# Mutating a nanobody against an HPt domain-containing protein

Our target is an HPt domain-containing protein from Oceanospirillaceae.

Target sequence: MIDLDSLNMLKDIMEEEFQPLIELYIRDSDRRFPEMRQALQEGDCESVRMTVHSFKGASSNVCAVELAEQAYSVEKMAIAGDTAHLRGAIDELEQSYLRVRQQLNSLL

Starting nanobody, numbered sequentially: QVQLVESGGGLVQAGGSLRLSCAASGFTFPPILMAWYRQAPGKEREWVAAITWLYDITRYADSVKGRFTISRDNAKNTVYLQMNSLKPEDTAVYYCNVISPSRSSGLEEYWGQGTQVTVSA

Backbone model:
Amino acid sequence: MIDLDSLNMLKDIMEEEFQPLIELYIRDSDRRFPEMRQALQEGDCESVRMTVHSFKGASSNVCAVELAEQAYSVEKMAIAGDTAHLRGAIDELEQSYLRVRQQLNSLL
Amino acid sequence: QVQLVESGGGLVQAGGSLRLSCAASGFTFPPILMAWYRQAPGKEREWVAAITWLYDITRYADSVKGRFTISRDNAKNTVYLQMNSLKPEDTAVYYCNVISPSRSSGLEEYWGQGTQVTVSA
Repeated sequence: MIDLDSLNMLKDIMEEEFQPLIELYIRDSDRRFPEMRQALQEGDCESVRMTVHSFKGASSNVCAVELAEQAYSVEKMAIAGDTAHLRGAIDELEQSYLRVRQQLNSLL
Repeated sequence: QVQLVESGGGLVQAGGSLRLSCAASGFTFPPILMAWYRQAPGKEREWVAAITWLYDITRYADSVKGRFTISRDNAKNTVYLQMNSLKPEDTAVYYCNVISPSRSSGLEEYWGQGTQVTVSA
């Protein structure tokens, strides 16, 4: 899910500031999945869209481009109001995120 | 097509200040990291400061800490380097550097053409 060479390059440039960057990403991303599920339970596809849009941008910034592309697919479903498929898509996205989170933690 | 355009260089007396700007455009993905490098005559290019796109986390070379500040403006897609308390040893061509994600190669690195900063005694 992550290009480790790219992430190590970022780590080398940022040195001691790499850990705070990754910790903030994980903190924010961990909060976004319950937020998306709550919004979906309320039928609020626009809040799902906004939340996954932010997750997409953040994921690309930690070199998780494939995760960001998967987030974009979920964003498109939210734009379309496709509530029938959104729950499953959010679940799959979280599984991918958890693998990325594990990779990121291994570099701290 | 990604373009980086530096401006704000010039001649200043020691103790003075300059503000460099780097206007960035044409990215497929948002940048990850924006930085300033400098190259003095006869020396290798050296890193000066960096800021992350996500959360605006900054880092500085020891030689400029407390004197230089990197910042950015999302609305203008512009990164800045505020240089205070300038010294003759800060004389160099200053380059804007941007790193962004690439689907095929992980990261792509872009450089501006540079702007001259000259600090007189």

Every structure and binding outcome here is a computed prediction, and nothing is measured in an assay.

## Trial 1: W53Y, Y55S, G106S

Our first reference is the starting nanobody. In its CDR2, Trp53 grazes the target's Asn61, while Tyr55 lies against Leu21, Leu24, Tyr25 and Asp28, hydrogen bonding to Asp28 and the Leu24 backbone. In CDR3, Gly106 brushes the target's Asp3 and Ser6.

Carrying W53Y, Y55S and G106S, the nanobody is predicted to be a far weaker binder than the reference. It has no reliable placement on the target. We suspect position 55, since serine lacks tyrosine's ring and reach, but the mutations come together.

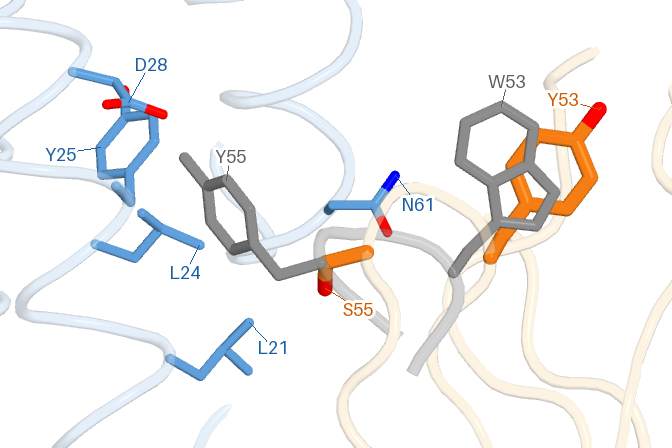
Y55S and W53Y near Leu21, Leu24, Tyr25, Asp28 and Asn61, with old side chains gray, new ones orange and target residues blue. In every panel, a dashed line is a polar contact in that particular model; a bond that most other predictions lack is treated as absent in the text.

## Trial 2: Y55N, R103G

Here we replace the binder's Tyr55 along with Arg103, a CDR3 residue that forms a salt bridge with the target's Glu69.

Following Y55N and R103G, predicted binding is much weaker, again without a dependable pose. Asparagine can hydrogen bond, but likely cannot cover the target's leucines as a ring does.

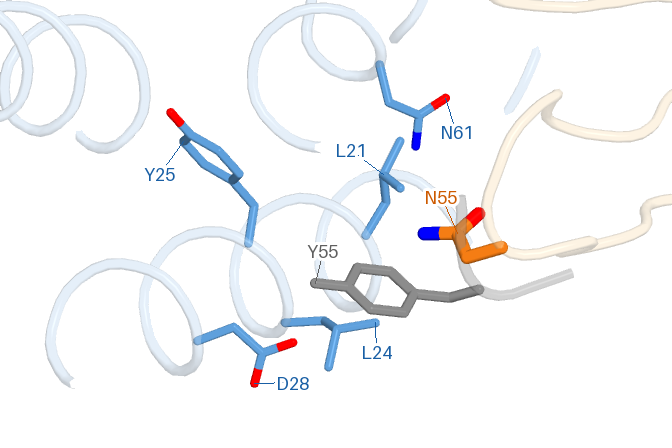
Y55N beside the target's Leu21, Leu24, Tyr25 and Asp28.

## Trial 3: L33V, R103S

The binder's Leu33, in CDR1, rests against the target's Leu10, Ile13 and Met14. We shorten it, along with Arg103, the partner of Glu69.

This pair, compared with the reference, is predicted to roughly preserve affinity, and we do not keep it. Both new residues only skim their old partners, while the binder's Ile99 reaches Ile13. The Glu69 salt bridge seems dispensable, which points toward Tyr55 in the previous trial.

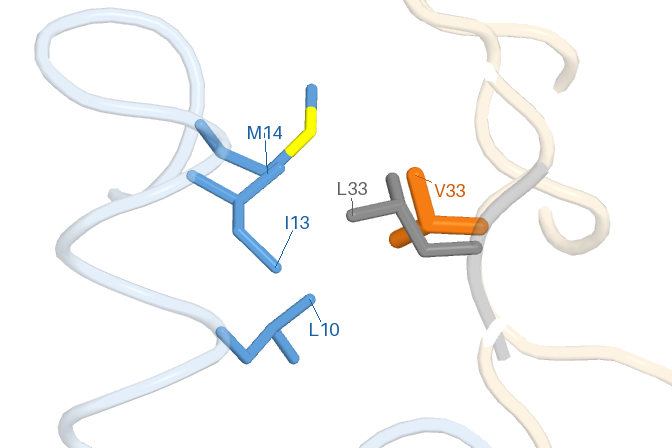
L33V facing the target's Leu10, Ile13 and Met14.

## Trial 4: L54R, Y55I

The binder's Leu54, next to Tyr55 in CDR2, nestles among the target's Leu21, Tyr25, Ala58 and Asn61, with a backbone hydrogen bond to Asn61.

With L54R and Y55I, we have what is expected to be a far weaker binder, and no trustworthy complex emerges. Arginine plausibly brings charge into a largely nonpolar site, and isoleucine cannot supply tyrosine's side-chain hydrogen bonds.

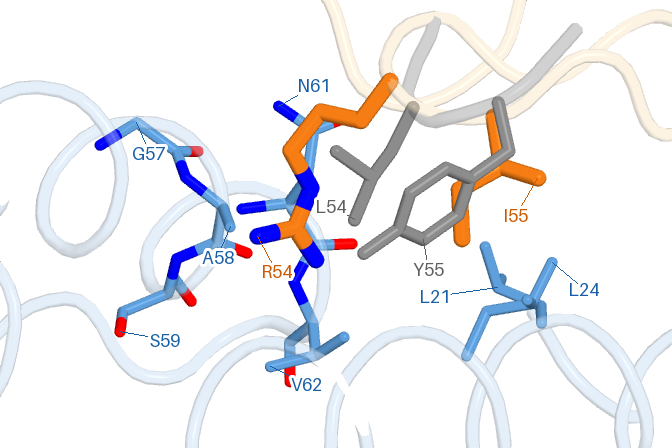
L54R and Y55I, laid onto the earlier design's pose, near the target's Leu21, Leu24, Ala58 and Asn61.

## Trial 5: Y55R, R59K

Now we change Tyr55 together with CDR2's Arg59, which lies along the target's Met14 and Glu15, forming a salt bridge with Glu15 and a hydrogen bond to the Ile13 backbone.

After these mutations, the nanobody is expected to bind far more weakly, and its position is uncertain. A positive charge facing Asp28 is apparently not enough. Lysine also offers fewer hydrogen-bond donors than arginine, so either mutation could contribute.

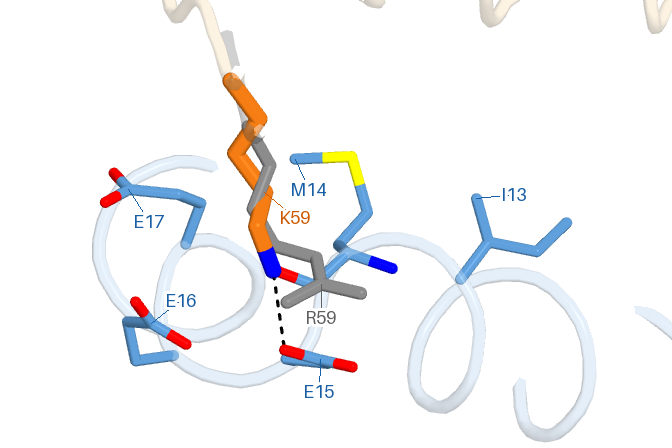
R59K alongside the target's Ile13, Met14, Glu15, Glu16 and Glu17.

## Trial 6: F29Y, I57L

In the binder, CDR1's Phe29 leans on the target's Val65, and CDR2's Ile57 touches Met14, Glu17 and Leu21.

F29Y with I57L is predicted to enhance affinity, giving us a new reference. Tyr29 keeps Val65 and adds a hydrogen bond to Glu69, as its hydroxyl allows. Leu57 shifts to Pro20 and Leu21, perhaps a better match for a nonpolar side chain. We cannot divide the credit.

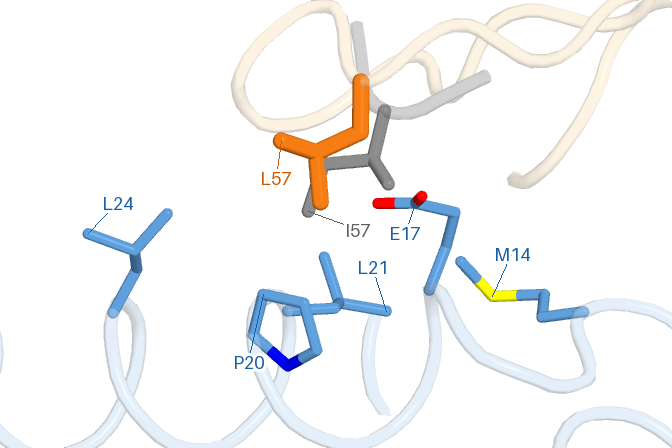
I57L among the target's Met14, Glu17, Pro20, Leu21 and Leu24.

## Trial 7: W53S, S105G, E108R

The binder's Trp53 now rests on the target's Asn61. Ser105 and Glu108, in CDR3, make no lasting contact.

Carrying these three mutations, the nanobody is modelled as a stronger binder, and it becomes the reference. Ser53 only grazes Asn61, Arg108 has no steady partner, and Gly105 makes a backbone hydrogen bond to the target's Ser6. Glycine may help the loop settle, but other contacts disappear, so the structure does not fully explain the gain.

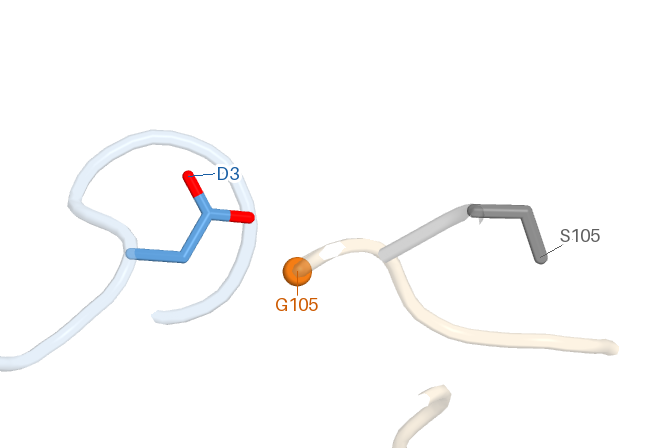
S105G near the target's Asp3, with the old binder laid onto the new pose.

## Trial 8: L54A, L57F

Back in CDR2, Leu54 contacts the target's Leu21, Ala58 and Asn61, and Leu57 covers Pro20 and Leu21.

Following L54A and L57F, modelled binding is much weaker. Ala54 retains only Asn61, probably leaving a hollow. Phe57 spreads over Glu17, Pro20, Leu21 and Leu24, but that wider reach does not rescue the pair.

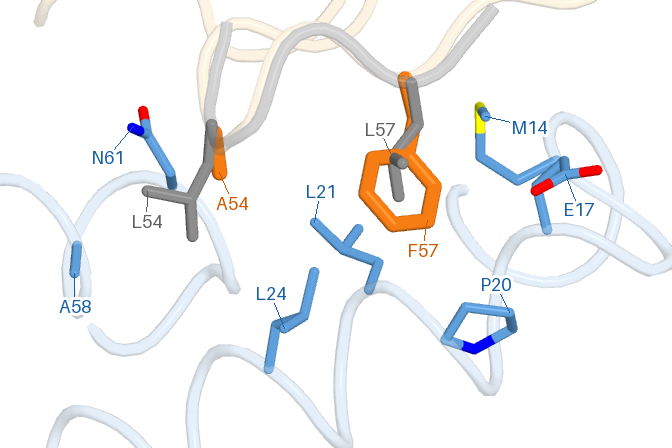
L57F and L54A with the target's Glu17, Pro20, Leu21, Leu24, Ala58 and Asn61.

## Trial 9: L33M, Y55H, R103F, G106Y

The binder's Leu33 touches the target's Ile13 and Met14, and Tyr55 holds its site by Leu24 and Asp28. Arg103 now just skims Val65, and Gly106 skims Asp3 and Ser6.

This set is predicted to reduce affinity sharply, leaving no credible pose. Histidine has a ring, but may be too short and polar to replace tyrosine. We cannot isolate it, though every variant lacking Tyr55 has fared this way.

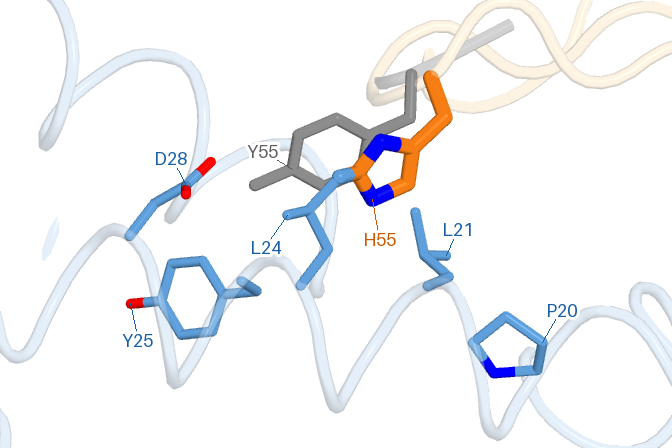
Y55H against the target's Pro20, Leu21, Leu24, Tyr25 and Asp28.

## Trial 10: T58A, I99A, P101L

The binder's Thr58, in CDR2, brushes the target's Glu17. In CDR3, Ile99 brushes Met9 and Ile13, and Pro101 sits on Val65.

With these mutations, the nanobody is predicted to be a stronger binder, and we carry all three forward. The alanines make only glancing contact, while Leu101 extends across Ser60, Cys63 and Val65. The binder's Glu109 also meets Met9, and the Gly106 backbone hydrogen bonds to Asp3. Leucine's broader nonpolar coverage is a plausible contributor.

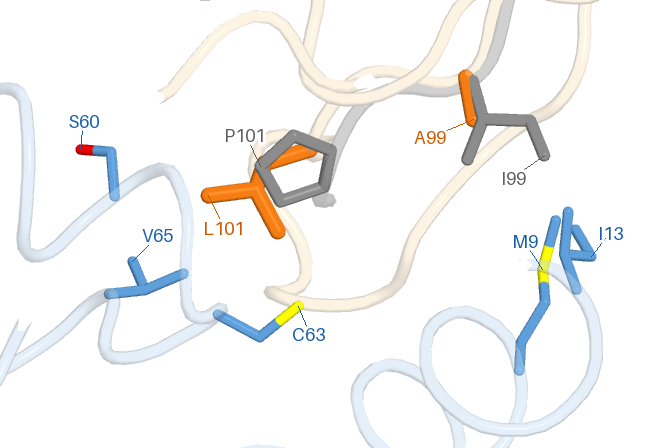
P101L and I99A near the target's Met9, Ile13, Ser60, Cys63 and Val65.

## Trial 11: P31Y, T52V, G105R

We take one binder residue from each loop. Pro31 grazes the target's Asn61, Thr52 rests on Met14, and Gly105 lightly touches Asp3, Ser6 and Val65.

After these mutations, predicted binding is far weaker. Tyr31 still only grazes Asn61, yet Val52 adds Leu21, and Arg105 gains a salt bridge with Glu66. Elsewhere, the binder's Leu33 loses Leu10 and Leu57 loses Pro20. The contacts give no clear explanation, though replacing proline and glycine may disturb the loops' shapes.

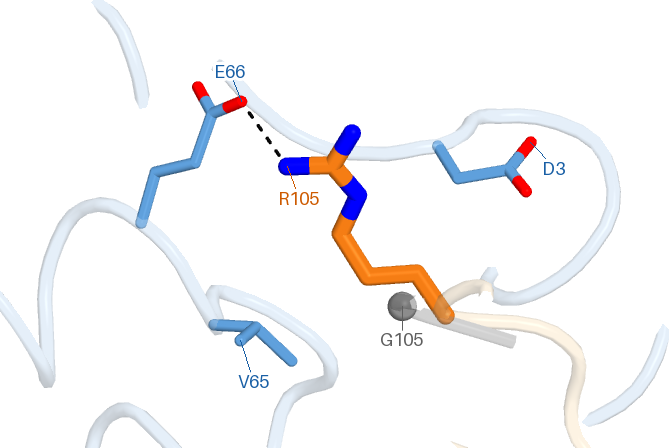
G105R beside the target's Asp3, Val65 and Glu66.

## Trial 12: L54Q, R59Y, L101V

The binder's Leu54 sits among the target's Leu21, Ala58 and Asn61. Arg59 holds Glu15, Met14 and the Ile13 backbone, and Leu101 spans Ser60, Cys63 and Val65.

Against the reference, this combination is predicted to reduce affinity greatly. Gln54 loses Leu21, Tyr59 gives up arginine's partners for Glu17, and Val101 no longer reaches Ser60. Lost nonpolar contact and the missing salt bridge may both matter.

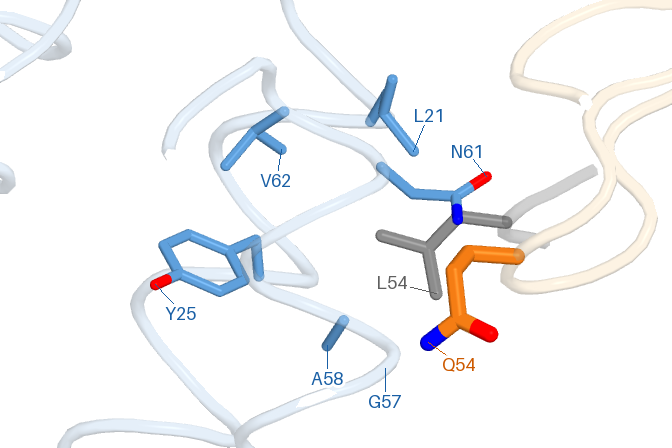
L54Q among the target's Leu21, Tyr25, Gly57, Ala58, Asn61 and Val62.

## Trial 13: L33E, S53N, L57V

The binder's Leu33 lies against the target's Leu10, Ile13 and Met14, Ser53 skims Asn61, and Leu57 covers Pro20 and Leu21.

Carrying these mutations, the nanobody is expected to be a much weaker binder. Asn53 gains a hydrogen bond to Asn61, but Val57 retreats to Glu17, and Glu33 only brushes Ile13 and Met14. The binder's Arg59 also loses its salt bridge with Glu15. A negative charge facing a hydrophobic patch is one likely cost, and the shorter side chain at 57 another.

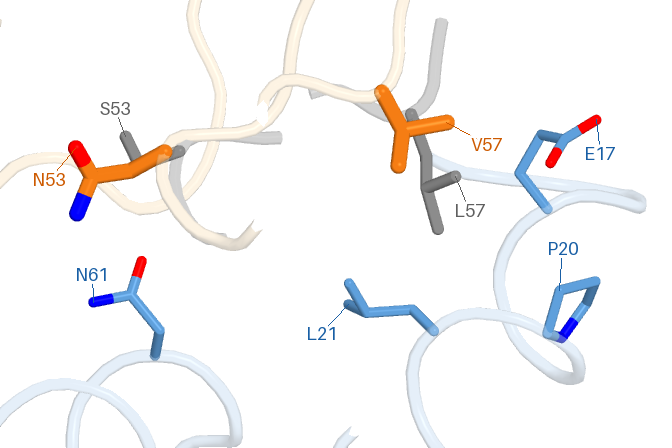
L57V and S53N near the target's Glu17, Pro20, Leu21 and Asn61.

## Trial 14: L33A, D56G, G106K, E109Q

Again we replace the binder's Leu33, which touches Leu10, Ile13 and Met14. CDR2's Asp56 has no steady partner. In CDR3, the Gly106 backbone hydrogen bonds to the target's Asp3, and Glu109 lies on Met9.

Following these mutations, predicted binding is stronger, and this becomes the reference. Lys106 forms a salt bridge with Asp3, Gln109 adds Ile13, and Gly56 stays out of contact. Ala33 makes only light contact, but the binder's Ile32 now meets Leu10 and Ala50 meets Met14. Removing negative charge may also suit this acidic target, though no mutation is tested alone.

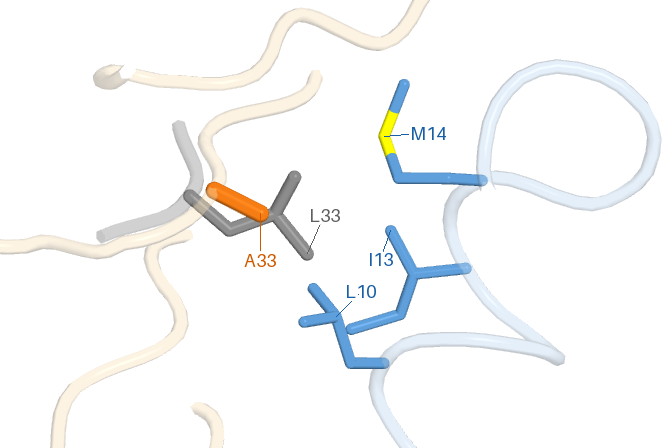
L33A facing the target's Leu10, Ile13 and Met14.

## Trial 15: I32T, L54Y, L101P

The binder's Ile32, in CDR1, contacts the target's Leu10 and Asn61. Leu54 touches Leu21, Ala58 and Asn61, and Leu101 covers Cys63 and Val65.

These mutations are predicted to lower affinity substantially. Thr32 and Tyr54 gain backbone hydrogen bonds to Asn61, and Tyr54 bonds to the target's Arg32. However, Tyr54 leaves Leu21, Pro101 loses Cys63, and the neighboring Tyr55 loses its bond to the Leu24 backbone. The new polar contacts apparently cannot offset a poorer fit.

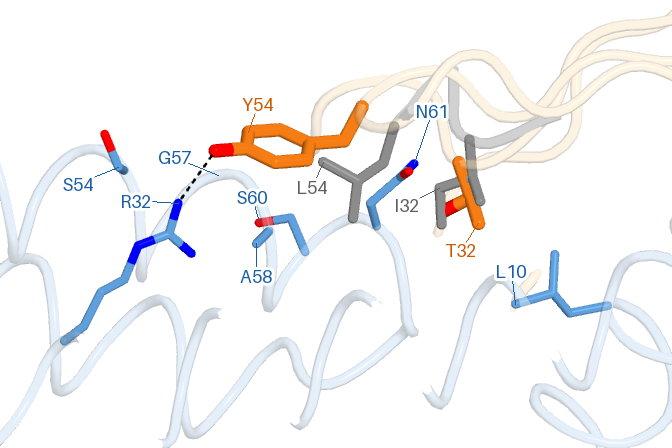
L54Y and I32T with the target's Leu10, Arg32, Gly57, Ala58 and Asn61.

## Trial 16: L57F, L107I

The binder's Leu57 now covers the target's Pro20, Leu21 and Leu24. Leu107, in CDR3, lies against Ser6, Met9 and Leu10, with a backbone hydrogen bond to Ser6.

With L57F and L107I, the nanobody is modelled as a far weaker binder. Ile107 loses Leu10. Phe57 adds Glu17, but the binder's Ala50 loses Met14, Thr52 loses Leu21, and Tyr55 loses its bond to the Leu24 backbone. The larger ring may crowd CDR2, which would also fit trial 8.

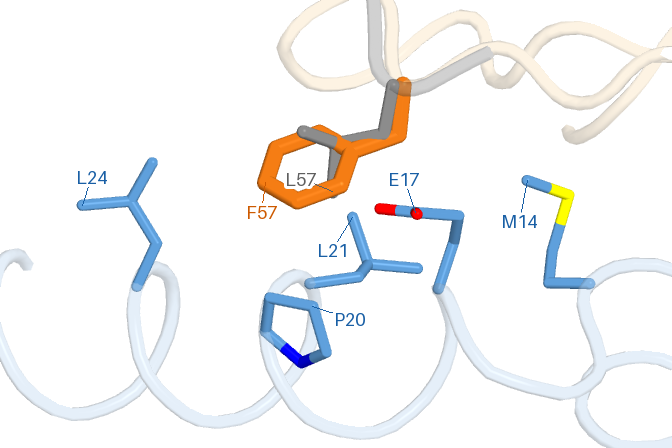
L57F among the target's Met14, Glu17, Pro20, Leu21 and Leu24.

## What this target wants from a binder

The best design comes from trial 14 and also carries the mutations of trials 6, 7 and 10. It is predicted to bind far better than the start, with a confidently modelled interface.

Final nanobody: QVQLVESGGGLVQAGGSLRLSCAASGFTYPPIAMAWYRQAPGKEREWVAAITSLYGLARYADSVKGRFTISRDNAKNTVYLQMNSLKPEDTAVYYCNVASLSRSGKLRQYWGQGTQVTVSA

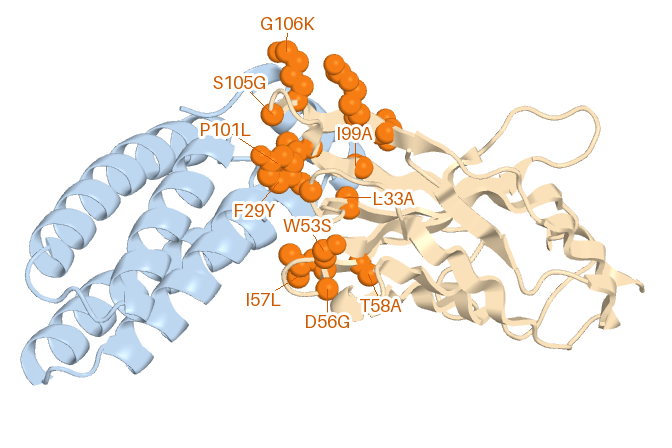
The final complex, with the target pale blue, the binder pale orange and side chains that differ from the start as orange spheres.

Our mutations come in groups, so each preference is an inference. Above all, the predictions favor a CDR2 fitted around the target's Leu21 and Leu24. Tyrosine at binder position 55 combines nonpolar coverage with hydrogen bonds to Asp28 and the Leu24 backbone. Leucines at 54 and 57 flank it, and arginine at 59 pairs with Glu15 and the neighboring backbone.

Around that core, they favor tyrosine at 29 for the target's Val65 and Glu69, leucine at 101 for Cys63 and Val65, and lysine at 106 for Asp3. The binder's Ile32, Ala50, Thr52, Leu107 and Gln109 cover the hydrophobic patch of Met9, Leu10, Ile13 and Met14. Positions 33, 53 and 99 can be small, and the salt bridge from 103 appears optional.

The predictions disfavor replacing Tyr55, swapping the leucines at 54 and 57 for smaller or aromatic residues, and placing an acid at 33. They also warn us against trading a snug nonpolar fit for an extra hydrogen bond or salt bridge.